Designing a minibinder for a bacterial YhcH/YjgK/YiaL family protein

The target is a bacterial YhcH/YjgK/YiaL family protein: MIFGNVSNEFFDQQIAVLPAALQSAIRFLKENDLVAHEPGRFDIELGGVPMILQVLDLNTAPRETLRPEIHRKNIDVQFLAAGGPERAGYYNDDRTNQVDEDLLDTPRDILFYHNNPNAPEGTIELVPGTYAVYFPWDVHIPAVQTGASPAPIRKIVIKVPMSACAPAAEN

The starting binder, the initial reference, is: MPDVQFDEELYLYIYNEVGKEYIKRHPEKKESFEKFLQDNHGAELSSEDRRELLEAMFNPDLSVDDKVKVLEKIFGVKI

Here is the predicted structure of the unmutated complex.
């Protein structure tokens, strides 16, 4: 899992160490007015790589009401465009968690785990401009409420094919 | 049966496949439809309600108006 902010003075250095497809996705988040963008799911192409753009207006929710999730075919590049505050939980997928719903062999490319109170979960706090990169081995829990009340967020997700970033394609 | 959440993928499916056409037919409903989706993200659905929801959303014989009536029924709201 990797995170940063598109307004950070080290932005260019931070993304330069990433695979080209991830650099293209994160630069797209910086260079486009995604607050003005219509909600929905859009097929896009960045740096010659087909990707999926998701634009959502959500409310944050209590951590205990949200399911941990993974993807297999795609990397999630998630971005808080507006609103918040937002928290996200994450931990390494050791494949020992109980599966709630397995949709990995469907177009949804998602598996939901039951909550595991013993998981070594880390957290990040998101402000507008924060991006997070979740690889297929990163269990993640986005849109977590930080205060007593839900907060509205404009959330962006770019689905980047793992195959576009795999080192085996270089070898 | 444990509750199943109204997740982000279901949000995007409903907006793309139902909401866009509904808003096109009823432009005055844009704000109320989008607020419905925003307010109900993360809502718990019984397995029965989720099945009924998905069966209606994937039914090519239902109009978008009828699909919205199913949303109103399941979530107990008027859109």

All structures and effects described here come from computational prediction, not measurement.

How would mutating the binder's Glu9 to Ile and Asp39 to Thr change its engagement with the target?

Result: Predicted engagement weakens sharply. In the reference, Glu9 in the first helix rests against target Arg108, and Asp39 in the second hydrogen-bonds to target Asn59. The variant cannot be placed reliably, and the two mutations' effects cannot be separated.

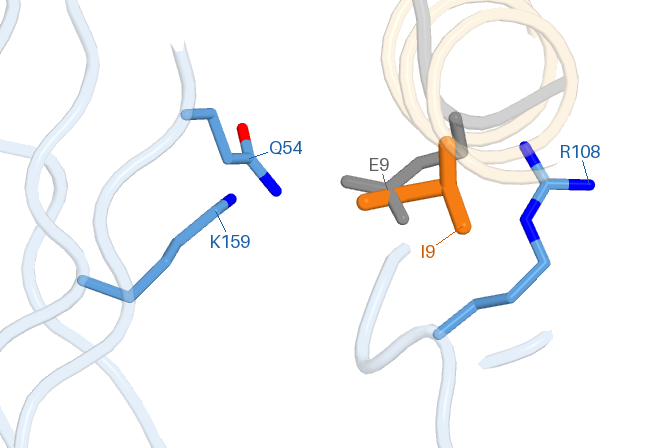
Glu9 to Ile on the reference pose, with the old side chain gray, the new one orange, and target Gln54, Arg108 and Lys159 blue. Here and below, any dashes link polar atoms that lie close in one sampled model; the text counts only contacts that most of the models share.

What consequence would you predict for Leu12 to Glu with Asp39 to Thr?

Result: Much weaker engagement is predicted, with no dependable binding position. Leu12, in the first helix, normally meets target Gly40, Gln54 and Leu56. A charge plausibly suits this partly nonpolar patch poorly, though Thr39 may also disturb the bond to target Asn59.

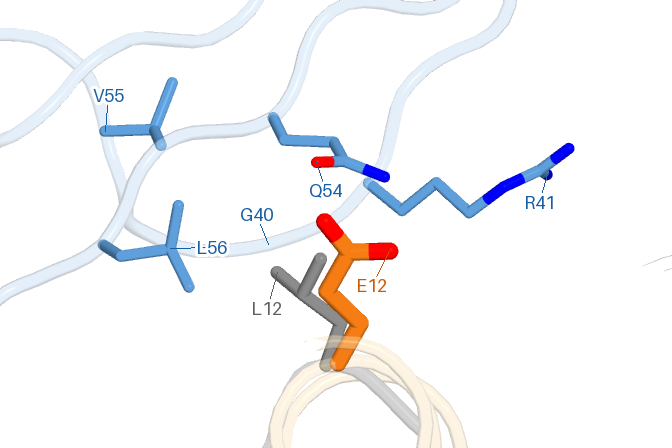
Leu12 to Glu on the reference pose, near target Gly40, Gln54 and Leu56.

Would you expect Glu9 to Asn to loosen the binder's hold?

Result: Yes, the modelled hold loosens greatly, and placement becomes uncertain. Asparagine is shorter than glutamate and neutral, so position 9 may need reach or negative charge beside target Arg108.

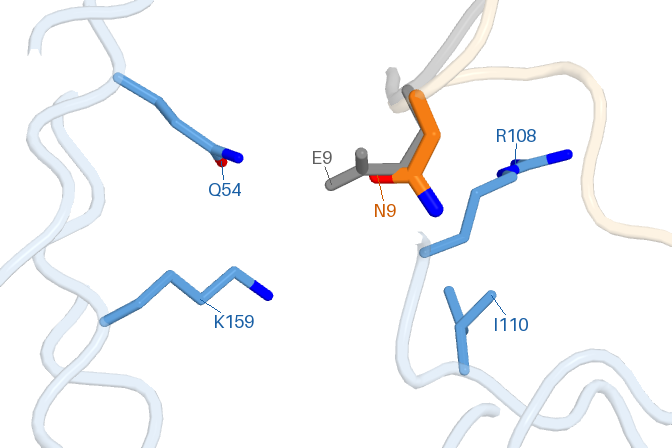
Glu9 to Asn on the reference pose, near target Arg108 and Ile110.

Is complex formation favoured or disfavoured by Val4 to Ala?

Result: Neither; predicted formation is about the same, and the reference stays. Val4, in the binder's first strand, only grazes target Glu101, and alanine makes no lasting contact, so there seems little to lose.

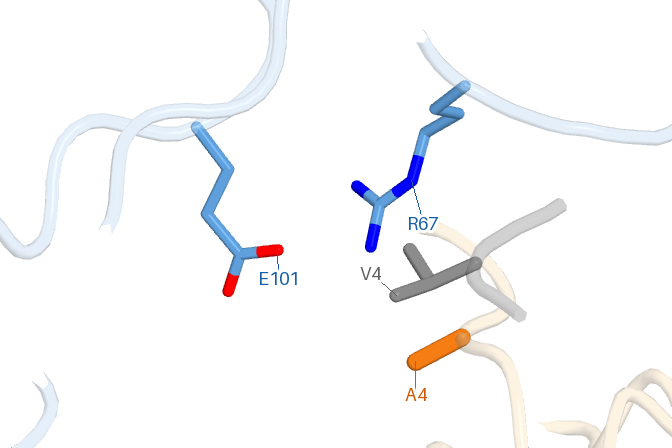
Val4 to Ala, with target Arg67 and Glu101.

Will Glu8 to Met let the binder engage the target more strongly?

Result: Yes, more strongly in the prediction, and this variant becomes the reference. Glu8, in the first helix, lies against target Leu56 and Leu58 and forms a salt bridge with target Lys155. Methionine gives up the bridge but keeps these neighbours and reaches target Pro142. A flexible nonpolar side chain probably suits this greasy patch better than a carboxylate does.

Elsewhere, binder Glu9 gains contact with target Ile110, binder His41 meets target Leu66, and binder Gln38 forms a backbone hydrogen bond with target Asn59. The binder loses Gln5's hydrogen bond to target Thr65, Asp7's salt bridge to target Arg108 and Tyr11's contact with target Leu58.

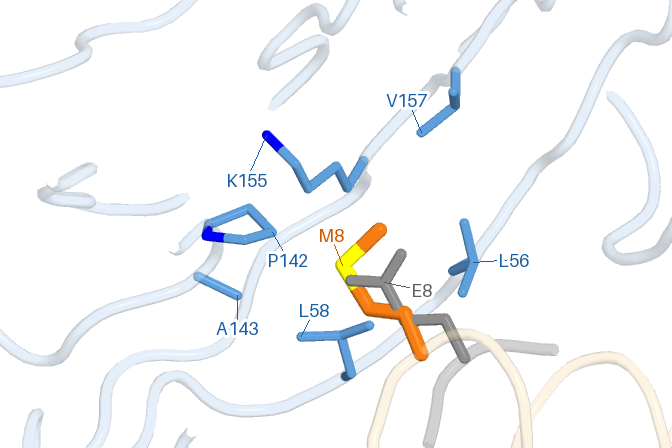
Glu8 to Met, with target Leu56, Leu58, Pro142 and Lys155.

What is the effect of Phe6 to Glu on binding?

Result: Strongly negative, as computed, with no clear bound arrangement. Phe6, in the first strand, has no stable target contact, so the contacts do not explain this. Its ring may support the binder's own fold.

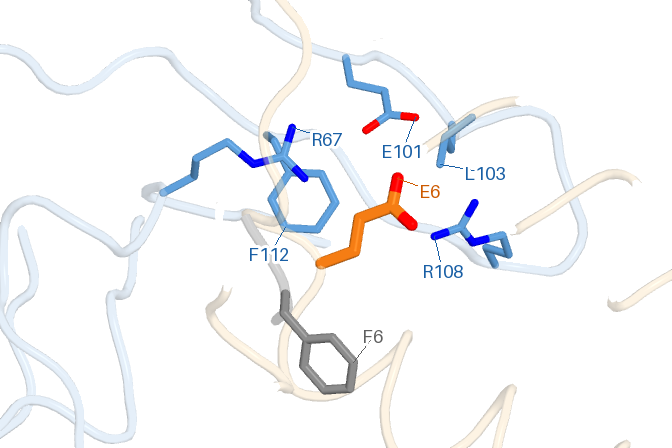
Phe6 to Glu on the reference pose, near target Arg67, Glu101 and Arg108.

How would Tyr15 to Met with Asn16 to Asp change engagement?

Result: Predicted engagement strengthens greatly, and both first-helix mutations join the reference. Tyr15 leans on target Pro39, whereas methionine only brushes target Pro39 and Gly40. Asn16 hydrogen-bonds to the backbone of target Arg41, whereas aspartate rests against that residue, whose positive charge may suit it.

Binder Lys20 now bonds to that backbone instead, and binder Glu34 reaches target Pro39. Removing the bulky ring may let the helices settle differently, but neither mutation can be credited alone.

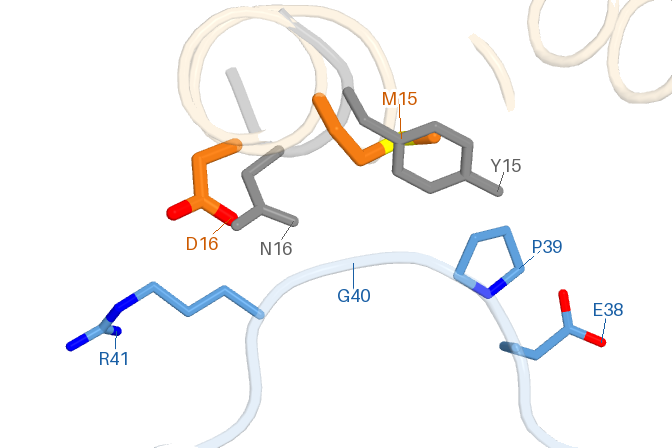
Tyr15 to Met and Asn16 to Asp, with target Pro39, Gly40 and Arg41.

What would you predict for Tyr11 to Gln with His41 to Met?

Result: Much weaker engagement is expected, and the variant has no reliable placement. In the reference, Tyr11 in the first helix lies along target Leu56 and Asp57, hydrogen-bonding to the latter's backbone. Binder His41, in a loop, nestles against target Leu58, Leu66 and Ala143 and bonds to the backbone of target Asn59. Either loss could matter.

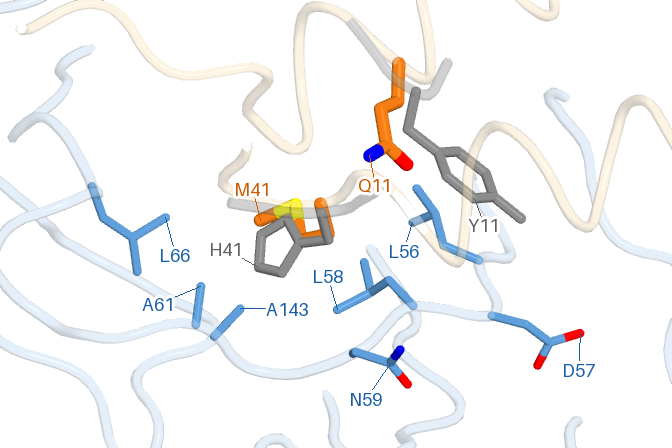
Tyr11 to Gln and His41 to Met, with target Leu56, Asp57, Leu58, Asn59 and Leu66.

Would you expect Tyr11 to Gln alone to loosen the hold?

Result: Yes, the predicted hold loosens severely, leaving no well-defined complex. Glutamine can form hydrogen bonds, but probably cannot both cover target Leu56 and reach the backbone of target Asp57 as tyrosine does.

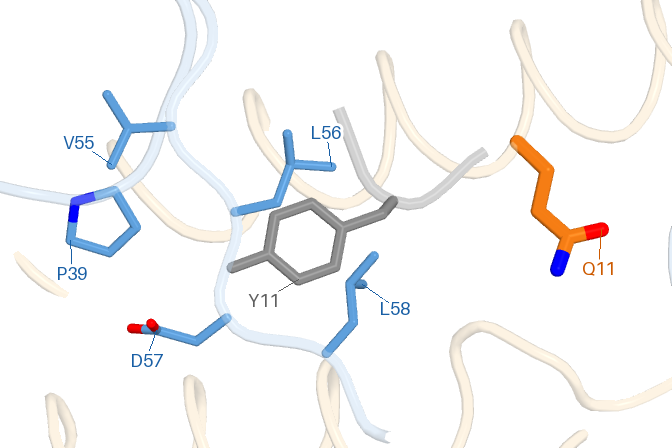
Tyr11 to Gln on the reference pose, near target Leu56, Asp57 and Leu58.

Is complex formation favoured or disfavoured by His41 to Met alone?

Result: Heavily disfavoured in the prediction, with the binder's position unresolved. Methionine might seem suited to target Leu58 and Leu66, but nonpolar character appears insufficient. Histidine's flat ring and its hydrogen bond to target Asn59 may both count.

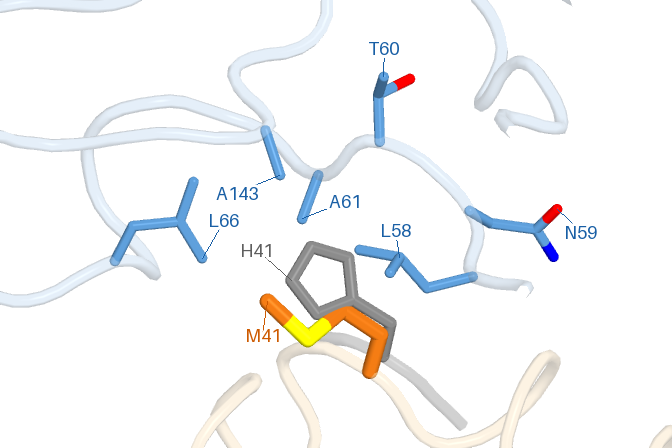
His41 to Met, with target Leu58, Asn59, Leu66 and Ala143.

Will Tyr11 to Asp with Gln38 to His let the binder engage more strongly?

Result: No, far less strongly as modelled, and without a trustworthy pose. Aspartate removes the tyrosine ring and brings a like charge toward target Asp57. Gln38, in the second helix, normally follows target Asp57, Leu58 and Asn59, bonding to the last through both backbone and side chain. Histidine may fit there poorly, though its share is unknown.

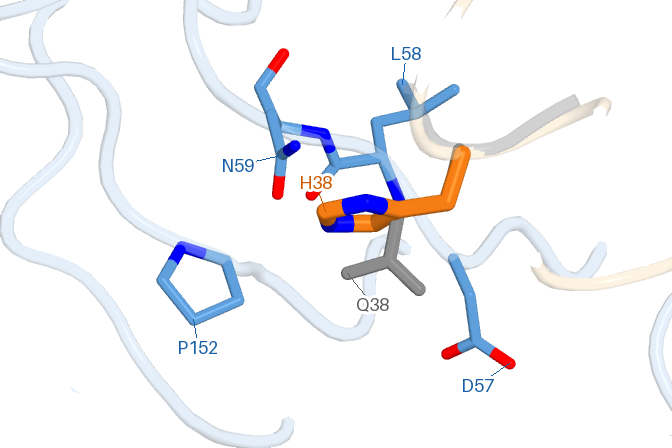
Gln38 to His on the reference pose, near target Asp57, Leu58 and Asn59.

What is the effect of Tyr11 to Lys with Asp39 to Thr on binding?

Result: The predicted effect is strongly negative, and no convincing complex emerges. Binder Asp39 only skims target Asn59 in this reference, so suspicion falls mainly on losing tyrosine's fit against target Leu56 and Asp57, although Thr39 may contribute.

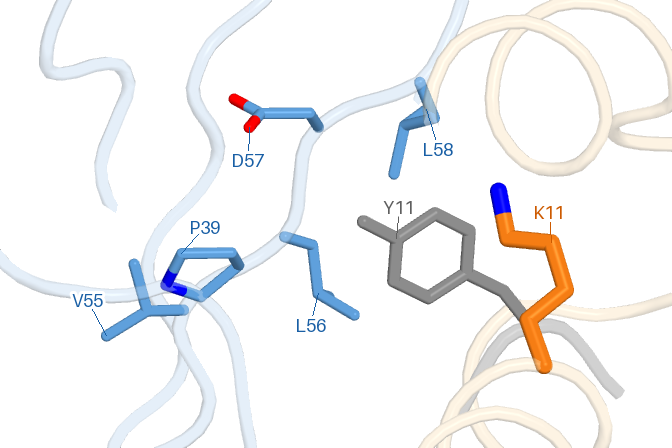
Tyr11 to Lys, with target Leu56, Asp57 and Leu58.

How would Phe6 to Glu change engagement now that the reference carries Met8, Met15 and Asp16?

Result: It again greatly weakens computed engagement and leaves placement uncertain. Phe6 still lacks a persistent target contact, so an indirect cause remains likely.

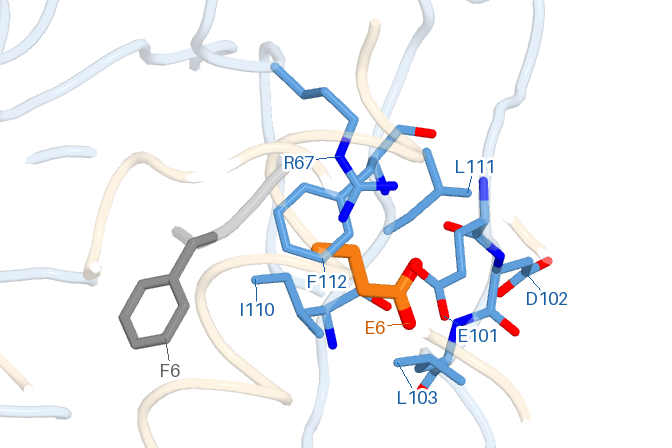
Phe6 to Glu on the reference pose, near target Arg67, Glu101 and Phe112.

What consequence would you predict for Leu12 to Thr with Glu34 to Arg?

Result: Much weaker engagement is predicted. The smaller threonine keeps contact with target Gln54 and Leu56 but loses target Gly40. In the binder's second helix, Arg34 still touches target Pro39 and replaces a like-charge approach to target Glu38 with a salt bridge. Thinner packing at position 12 may outweigh that pairing, or arginine may carry its own cost.

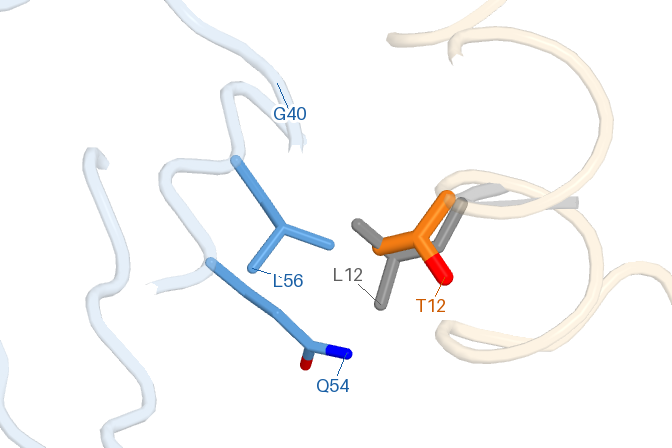
Leu12 to Thr, with target Gly40, Gln54 and Leu56.

Would you expect Met15 to Gln with Glu34 to Arg to loosen the hold?

Result: Yes, the modelled hold loosens greatly. Gln15 lightly touches target Pro39 and Gly40, as methionine does, and also target Arg41 and Val55. Arg34 again pairs with target Glu38. Binder His41 loses target Leu66 and Ala143, while binder Gln5 picks up that leucine. Both Arg34 variants fare poorly, which casts suspicion on arginine without isolating it.

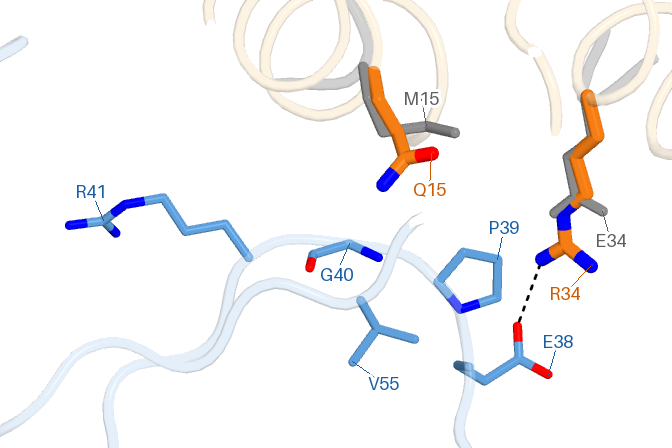
Met15 to Gln and Glu34 to Arg, with target Glu38, Pro39, Gly40 and Arg41.

Is complex formation favoured or disfavoured by Tyr13 to Gln with Gln38 to Arg?

Result: Strongly disfavoured, as computed, with no settled binding position. Tyr13, in the first helix, normally lies against target Arg108, and aromatic rings often suit arginine. Losing that ring could hurt, as could crowding a longer side chain into Gln38's place beside target Asn59.

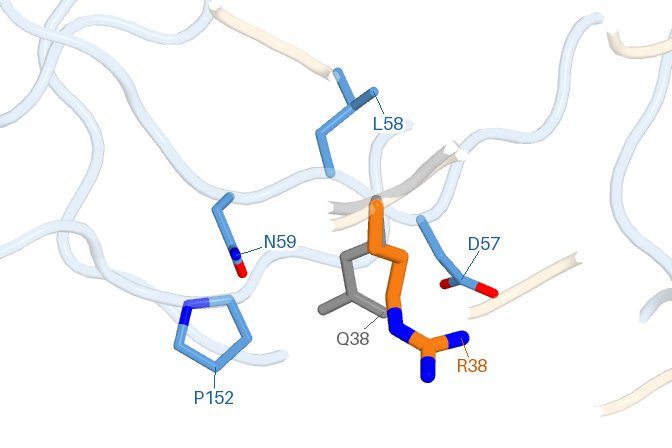
Gln38 to Arg on the reference pose, near target Asp57, Leu58 and Asn59.

Will Asp7 to Ala let the binder engage more strongly?

Result: No, predicted engagement is far weaker, and the pose is doubtful. In this reference, the loop residue Asp7 forms a salt bridge with target Arg67 and touches target Phe112. Alanine cannot supply the charge, which probably explains the loss.

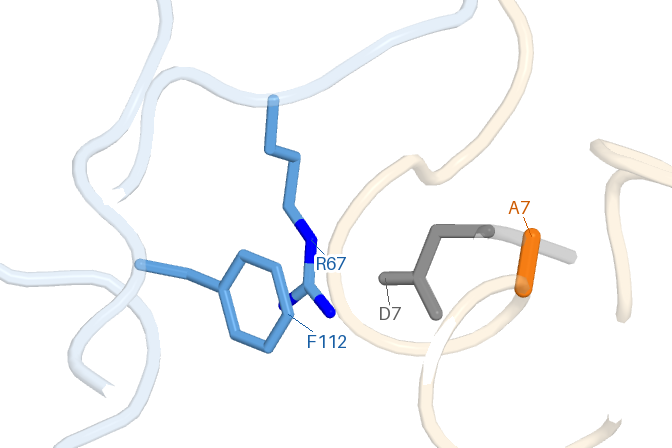
Asp7 to Ala on the reference pose, near target Arg67 and Phe112.

What is the effect of Gln5 to Ser with Glu34 to Tyr on binding?

Result: Positive in the prediction, and both mutations are kept. In the first strand, Gln5 merely rests against target Thr65, whereas serine hydrogen-bonds to its backbone. Tyr34 retains contact with target Pro39 and hydrogen-bonds to target Glu38, where glutamate placed like charges together. Either change could account for the gain.

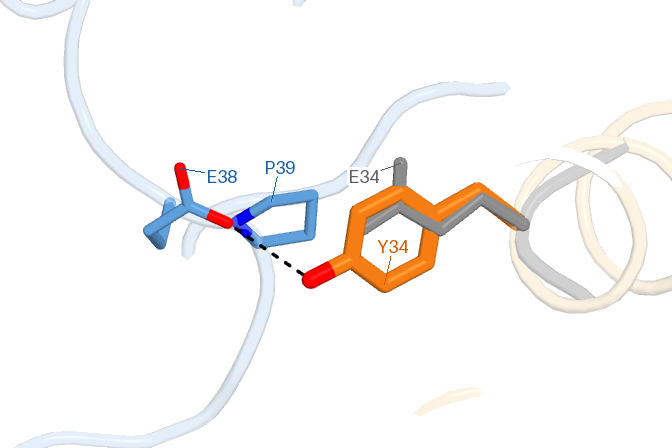
Glu34 to Tyr, with target Glu38 and Pro39.

The best design overall carries Gln5 to Ser, Glu8 to Met, Tyr15 to Met, Asn16 to Asp and Glu34 to Tyr. Its interface is modelled with confidence, and it is predicted to bind far better than the start.

Its sequence is: MPDVSFDMELYLYIMDEVGKEYIKRHPEKKESFYKFLQDNHGAELSSEDRRELLEAMFNPDLSVDDKVKVLEKIFGVKI

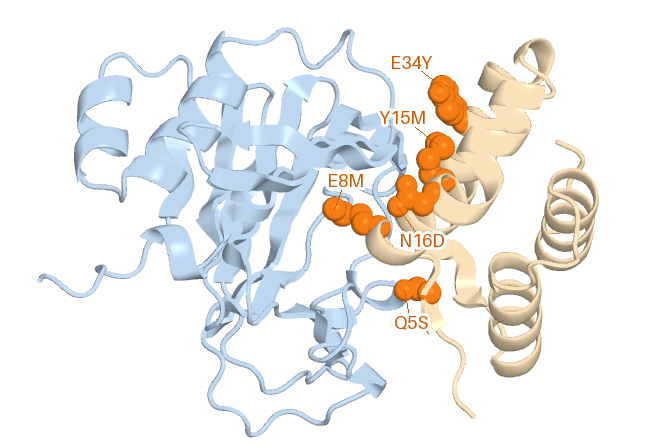
The final complex, with the target pale blue, the binder pale orange and side chains that differ from the start as orange spheres.

The predictions favour a binder that covers the target strand from Gln54 to Asn59 with nonpolar packing and hydrogen bonds. On the binder, that means flexible, nonpolar Met8, aromatic Tyr11, aliphatic Leu12, the amide of Gln38 and the polar ring of His41. Acidic Asp7 and Glu9 complement target Arg67 and Arg108. Around this core, binder Met15 with Asp16, and Ser5 with Tyr34, are favoured as pairs.

The predictions argue against removing the rings at binder positions 11 and 41, neutralising positions 7 or 9, or putting glutamate in place of Phe6, despite its lack of steady target contact. Polar residues at 12, arginine at 34, replacements for Gln38 and threonine at 39 also merit caution, though they appear only alongside other mutations. A salt bridge alone is no guide: predicted binding improves when Met8 gives one up, and falls in both variants where Arg34 adds one.